# Fitting a nanobody to a helical face of a Fic family protein

This site on a Fic family protein from Actinomycetes mixes small nonpolar side chains with carboxylates and other polar groups. A binder has to cover the greasy surface without leaving those polar neighbours stripped of water and unpaired.

Target sequence: MITRSAGFVFDQLRQDRYLQHLDRDRFIKRLAYHYDQVNYLHPFREGNGRTQRFFFDSLATAAGWWLDWTQITGAVNDAASRTATEDHDLTALQEMLAVILTPAPHHRQPRP

Starting nanobody: EVQLVESGGGLVQPGGSLRLSCAASGFTFSLGSMGWFRQAPGQEREFVALILKSGKVADYSDSARGRFTISRDNAKNTVYLQMNSLKPEDTGVYFCAAALPGASLRIEGFSYWGQGTQVTVSS

The predicted pose of the binder on its target:
Amino acid sequence: MITRSAGFVFDQLRQDRYLQHLDRDRFIKRLAYHYDQVNYLHPFREGNGRTQRFFFDSLATAAGWWLDWTQITGAVNDAASRTATEDHDLTALQEMLAVILTPAPHHRQPRP
Amino acid sequence: EVQLVESGGGLVQPGGSLRLSCAASGFTFSLGSMGWFRQAPGQEREFVALILKSGKVADYSDSARGRFTISRDNAKNTVYLQMNSLKPEDTGVYFCAAALPGASLRIEGFSYWGQGTQVTVSS
Repeated sequence: MITRSAGFVFDQLRQDRYLQHLDRDRFIKRLAYHYDQVNYLHPFREGNGRTQRFFFDSLATAAGWWLDWTQITGAVNDAASRTATEDHDLTALQEMLAVILTPAPHHRQPRP
Repeated sequence: EVQLVESGGGLVQPGGSLRLSCAASGFTFSLGSMGWFRQAPGQEREFVALILKSGKVADYSDSARGRFTISRDNAKNTVYLQMNSLKPEDTGVYFCAAALPGASLRIEGFSYWGQGTQVTVSS
């Protein structure tokens, strides 16, 4: 279920190096940016968010992170997304993503 | 050390209202989400409401949705629970809880707990 907007999303992610090699804080900030772009562009035609979740799960996994969507409700997701779109403020999305982003066993904070 | 102190509990008739407050002190700049949980005698502590650090996003249990409103005032390090249309089933000890930023929103993610305030809804 790929639309023309999906090509744009993939191009932006490629330019952002698919969020590889980022610490937790930077990964959350860049993920929030792309999450907001996908919410705005609606590149997946299903409309129910299932393909969108698989997309971000795959992206996070490849970068060494897990997203546990069971930690939030649709109400939290909708409110955080609305704040990003209407207020041009990613803070609530970043907070939401920080909750669902589970550290992978081998992708913890960088060690000296 | 972070400390959470609840207030505002009491006895109220069915259909009544109460407003709970929870004042946080200590290293409060390190707190993330805050919430309210409740426990009836002989039962496990259950989720009531939570609010994210920014105060812009909240979530509720099914029993609380539509009747309760959580809010927070970060300048005062205080979280509130406005409880309307109270029912006998809402009776219990209400605990304020706080999580570190990015911690799970499930009960296990809340590292700091108050001692609770009693809410009793009875005719």

Numbering is sequential along each chain and follows no antibody scheme. All structures and binding changes here are computational predictions, not experimental observations.

At the start, the nanobody's CDR2 covers target Val76, Ala79 and Ala80 and reaches the acidic Asp87, Asp89 and Glu95, while CDR3 meets target Gln71 and Val99. Every replacement is made in the nanobody, and each variant is built on and compared with the running best.

## Variant 1

Asp59 to Glu in CDR2, with Gly102 to Asn and Ser104 to Asp in CDR3, gives a predicted loss. Asp59 originally hydrogen-bonds to target Thr73 and lies against Val76, while Ser104 hydrogen-bonds to target Gln71. The variant cannot be placed reliably, and no single replacement can be blamed.

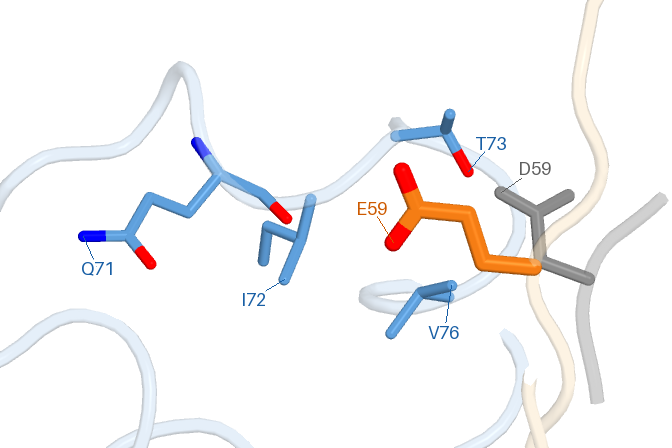
Asp59 to Glu, with the old side chain gray, the new one orange, and target Gln71, Ile72, Thr73 and Val76 blue. Here and below, any dashes link polar atoms that lie close in one sampled model; the discussion ignores those that don't recur across predictions.

## Variant 2

Gly102 to Leu in CDR3 is predicted to impair binding. The glycine only grazes target Arg24, Ala98 and Val99, and the leucine's position is uncertain. The loop may need glycine's small size or backbone freedom.

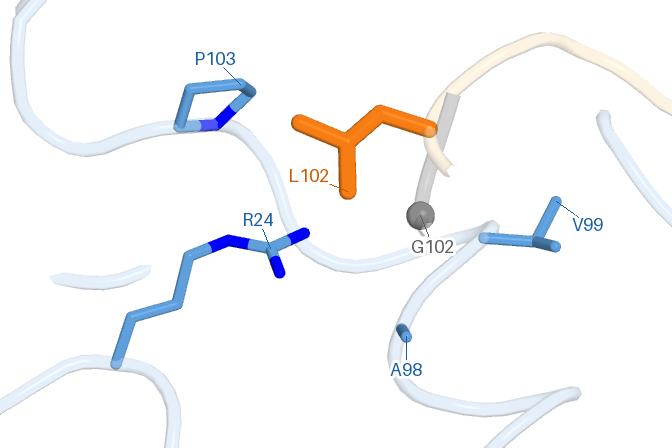
Gly102 to Leu near target Arg24, Ala98 and Val99.

## Variant 3

With Phe110 to Tyr in CDR3, predicted binding is essentially unchanged. Neither ring keeps contact with the target, so the added hydroxyl presumably has little to offer. Phe110 stays.

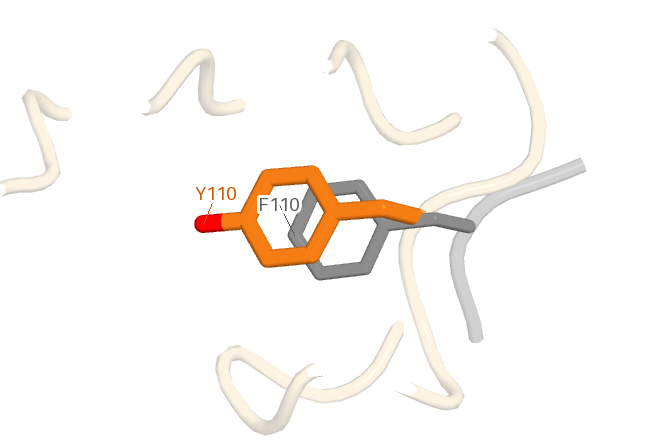
Phe110 to Tyr, with no target residue near enough to draw.

## Variant 4

Ser104 to Asn in CDR3 makes the nanobody less likely to bind, by the model. Serine's hydroxyl hydrogen-bonds to target Gln71. An amide could do so in principle, but no dependable arrangement emerges, perhaps because it needs more room.

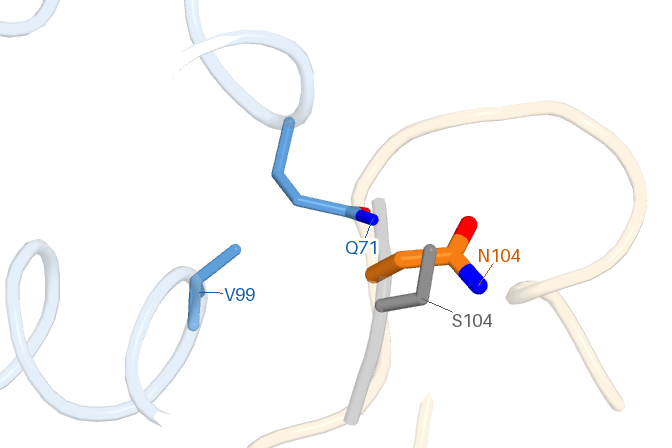
Ser104 to Asn beside target Gln71 and Val99.

## Variant 5

Ser54 to Ile and Val57 to Ala in CDR2, plus Leu105 to Val in CDR3, reduce predicted binding. Isoleucine lacks the hydroxyl that bonds to target Glu95. The other replacements shorten side chains covering target Val76, Ala79, Ala80 and Val99. Any of these could matter, and the new contacts are unresolved.

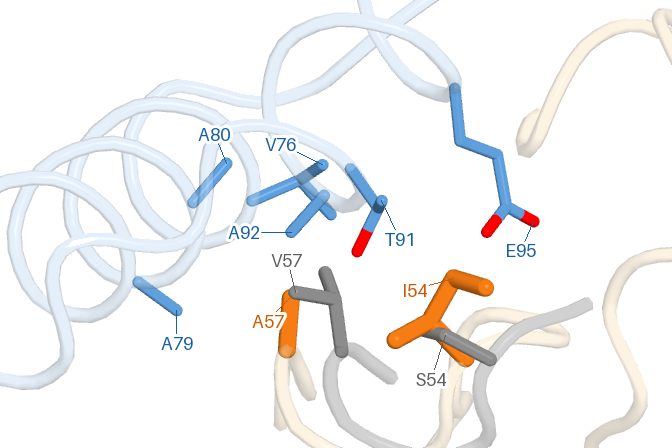
Val57 to Ala and Ser54 to Ile, with target Val76, Ala79, Ala80 and Glu95.

## Variant 6

Ser104 to Gln brings a predicted loss. With no trustworthy bound structure, the fate of the hydrogen bond to target Gln71 is unknown. As with asparagine, polarity alone seems insufficient to stand in for serine.

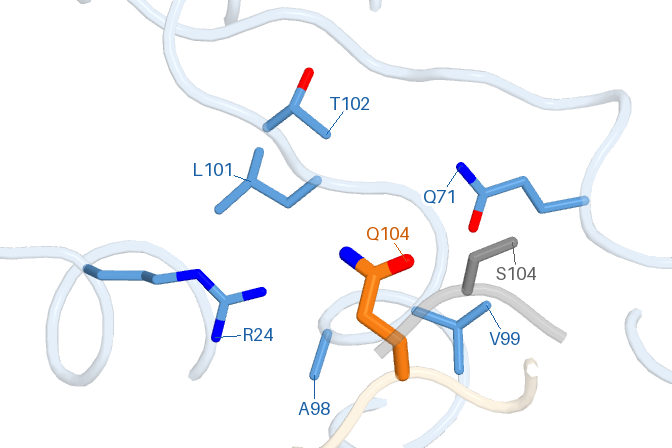
Ser104 to Gln among target Arg24, Gln71, Ala98 and Val99.

## Variant 7

Lys56 to Arg, Val57 to Trp and Asp59 to Gly, all in CDR2, are predicted to impair binding. Lys56 forms salt bridges with target Asp87 and Asp89, and arginine keeps its charge. Tryptophan may crowd the target's Val76 patch, and glycine has no side chain for target Thr73. These are untested explanations, since the replacements come together and the geometry is uncertain.

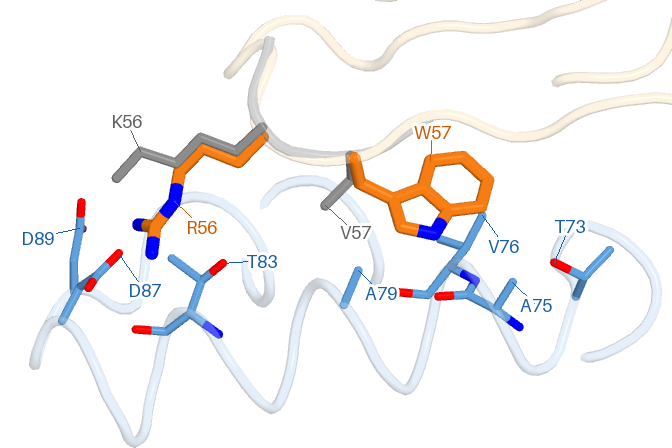
Val57 to Trp and Lys56 to Arg, overlaid on the earlier pose, with target Val76, Ala79, Asp87 and Asp89.

## Variant 8

Ser54 to Thr and Ala58 to Thr in CDR2 give a predicted gain and enter the running best. Position 54 gives up its side-chain hydrogen bond to target Glu95, keeps the backbone one, and now rests against target Thr91. Position 58 stays marginal, brushing target Ala79 instead of Val76, and binder Asp59 loses its packing against target Thr73. The extra methyl of Thr54 may help, though neither replacement is tested alone.

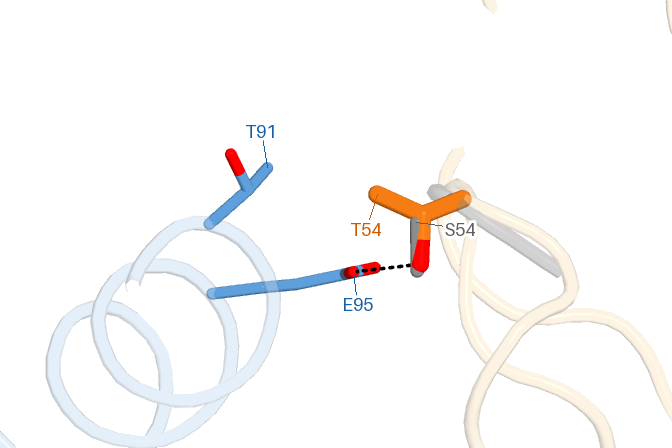
Ser54 to Thr beside target Thr91 and Glu95.

## Variant 9

Val57 to Leu in CDR2 and Arg106 to Asn in CDR3 leave predicted binding about level, and neither is kept. Leucine trades target Val76 for Ala92 while still covering Ala79 and Ala80. Asparagine preserves arginine's hydrogen bond to the backbone of target Thr70. Neighbouring contacts also shift, apparently without net benefit.

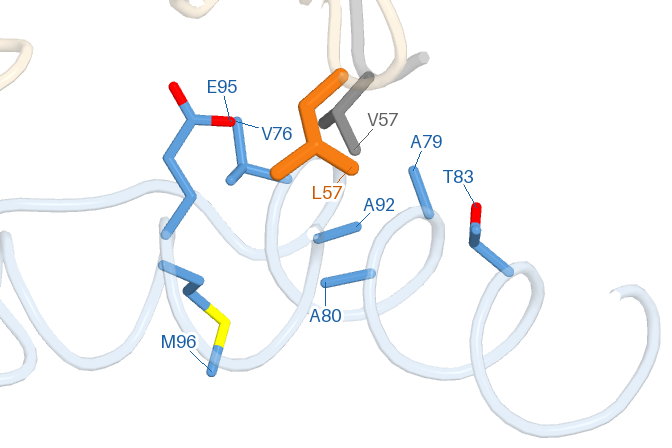
Val57 to Leu among target Val76, Ala79, Ala80 and Ala92.

## Variant 10

Ser104 to Glu produces a large predicted loss. A long, charged side chain replaces the small partner of target Gln71, and the model finds no convincing placement. Bulk may be compounded by the cost of pulling a carboxylate out of water.

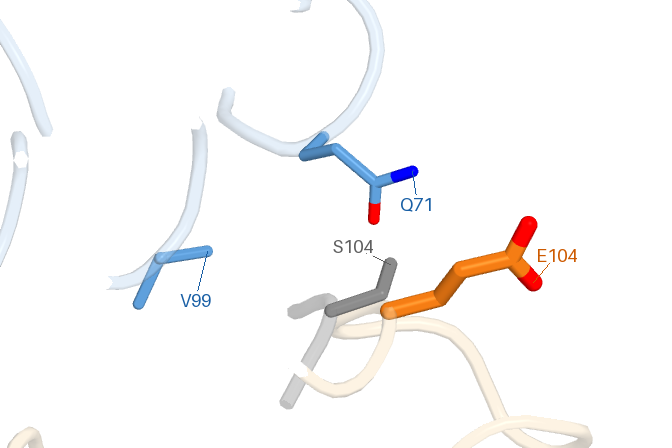
Ser104 to Glu near target Gln71 and Val99.

## Variant 11

After Lys53 to Tyr in CDR2, predicted binding is reduced. Lys53 hydrogen-bonds to target Glu95 through its backbone, which tyrosine could also do, so that contact does not explain the result. The new geometry is uncertain, but losing positive charge near an acid may contribute.

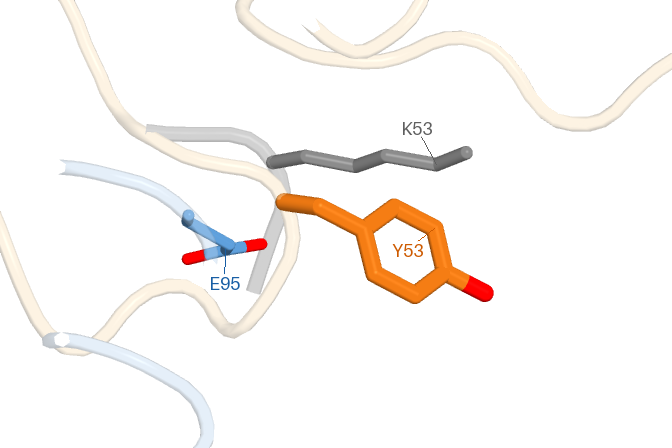
Lys53 to Tyr beside target Glu95.

## Variant 12

Ala103 to Leu in CDR3 leaves the nanobody much less likely to bind, by the model. Alanine only skims target Val99, and leucine's contacts cannot be assigned. So little contact does not account for the loss, which might reflect a changed loop shape.

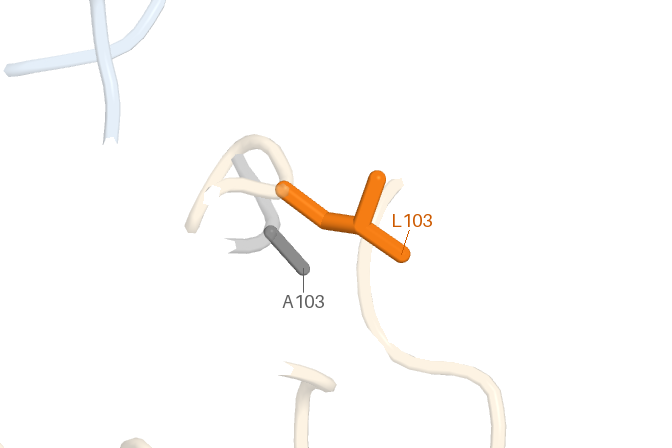
Ala103 to Leu, overlaid on the earlier pose, with no target residue within drawing range.

## Variant 13

Lys53 to Arg in CDR2 with Leu105 to Ser in CDR3 is predicted to impair binding severely. Arginine retains the charge near target Glu95, whereas serine removes the hydrocarbon covering target Val76 and Val99. Lost nonpolar packing is a plausible cause, but it is not isolated and no reliable structure confirms it.

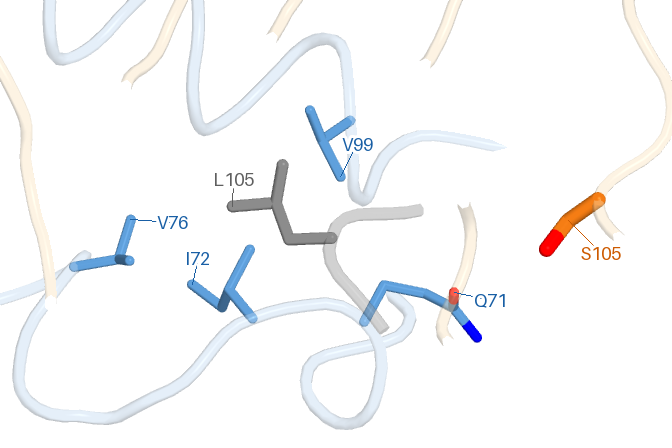
Leu105 to Ser, overlaid on the earlier pose, with target Gln71, Ile72, Val76 and Val99.

## Variant 14

Leu52 to Phe in CDR2 yields a large predicted gain and is carried forward. Leucine lies against target Glu95, while the ring also reaches Val76 and Met96, probably burying more nonpolar surface between the helices. Elsewhere, binder Asp59 regains its packing against target Thr73, and binder Arg106 gains a hydrogen bond to target Thr70.

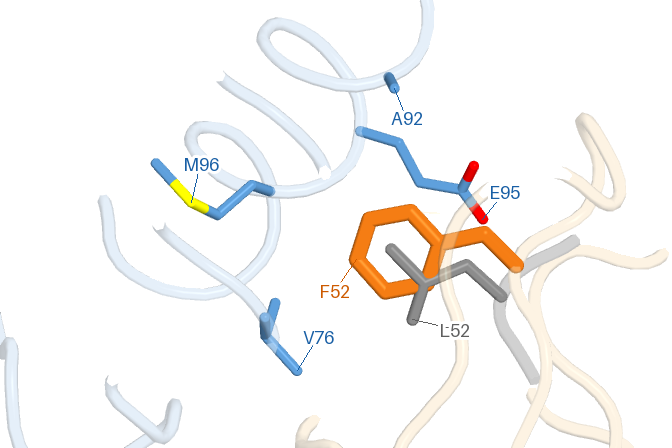
Leu52 to Phe among target Val76, Ala92, Glu95 and Met96.

## Variant 15

With Ser104 to His, predicted binding is sharply reduced. Histidine keeps the hydrogen bond to target Gln71 and also packs against it, and the backbone of binder Leu105 bonds to the same residue. Binder Lys56 loses its packing against target Thr83, but the contacts hardly explain so large a drop. Accommodating a bigger side chain may strain the fit.

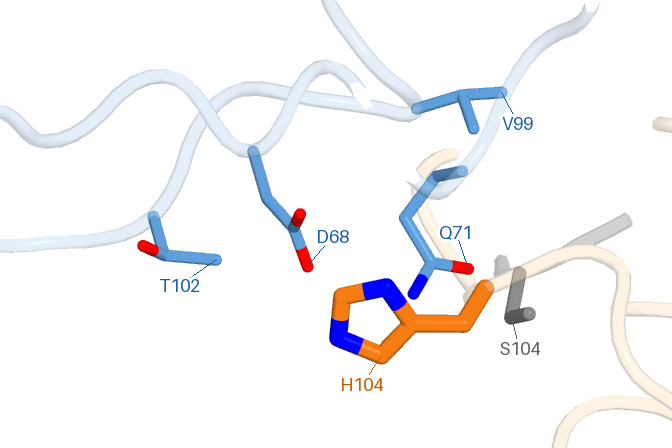
Ser104 to His near target Asp68, Gln71 and Val99.

## Variant 16

Leu105 to Pro in CDR3 results in a predicted loss. Proline still meets target Val99 and adds Gln71, but binder Arg106 loses its hydrogen bond to target Thr70. Proline's constrained backbone may misalign that neighbour.

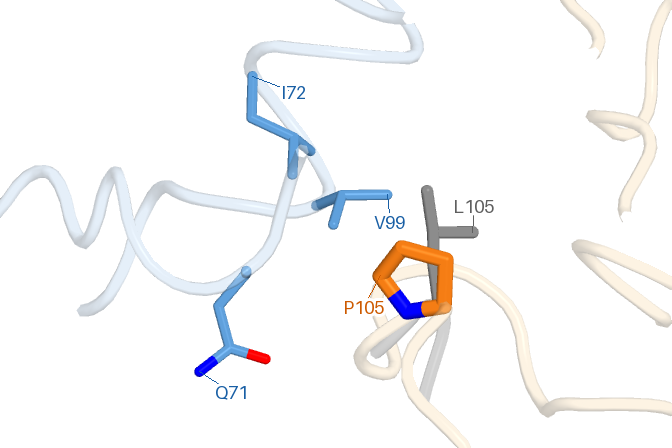
Leu105 to Pro beside target Gln71, Ile72 and Val99.

## Variant 17

Pro101 to Phe in CDR3 is predicted to improve binding and joins the running best. Proline makes no lasting target contact, whereas phenylalanine lies against target Glu95 and Ala98. The ring probably extends the interface, since even glutamate offers methylene groups to pack against.

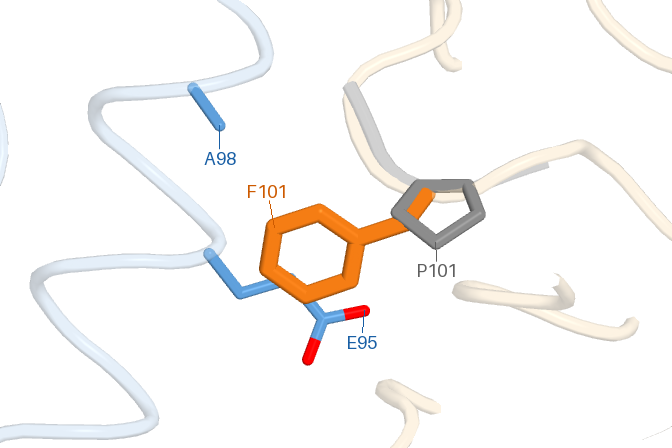
Pro101 to Phe with target Glu95 and Ala98.

## Variant 18

Ser33 to His in CDR1, with Leu100 to Asp and Arg106 to Lys in CDR3, makes the nanobody more likely to bind, by the model. All three are kept. Position 33 goes from grazing target Glu95 to making a backbone hydrogen bond with it, while position 100 still has no steady target contact. Lys106 gives up the hydrogen bond to target Thr70, but binder Leu105 gains packing against target Ile72 and Val76. The credit cannot be divided among the replacements.

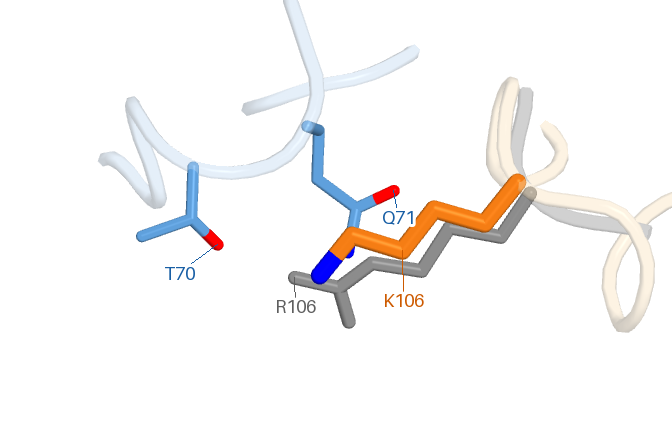
Arg106 to Lys near target Thr70 and Gln71.

## The overall best and what the target wants

Variant 18 is the overall best, with a large predicted gain over the start. It carries Ser33 to His, Leu52 to Phe, Ser54 to Thr, Ala58 to Thr, Leu100 to Asp, Pro101 to Phe and Arg106 to Lys.

Final nanobody: EVQLVESGGGLVQPGGSLRLSCAASGFTFSLGHMGWFRQAPGQEREFVALIFKTGKVTDYSDSARGRFTISRDNAKNTVYLQMNSLKPEDTGVYFCAAADFGASLKIEGFSYWGQGTQVTVSS

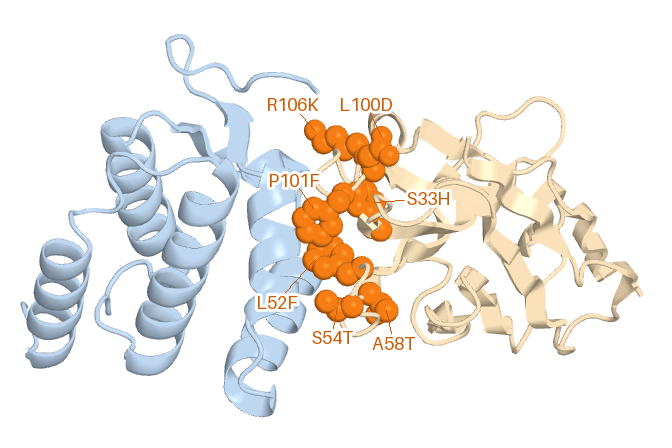
The final complex, with the target pale blue, the nanobody pale orange, and side chains that differ from the start as orange spheres.

The predictions favor nonpolar coverage of the target's helices. The clearest evidence is for phenylalanine at binder position 52, against target Val76, Glu95 and Met96, and at position 101, against target Glu95 and Ala98. Medium aliphatic side chains at binder positions 57 and 105 complete the cover, reaching target Ala79 and Ala80 on one side and Ile72 and Val99 on the other.

Around this packing, the favored design supplies polar partners. The backbones of binder His33 and Lys53 bond to target Glu95, with Thr54 resting nearby on target Thr91 and Ala92. Binder Lys56 pairs with target Asp87, Asp59 with target Thr73, and Ser104 with target Gln71.

In the binder, the predictions favor keeping Gly102, Ala103 and especially Ser104 small, even where a larger residue adds contacts. They also argue against tyrosine at 53, proline at 105 and, less certainly, a short or polar side chain at 105.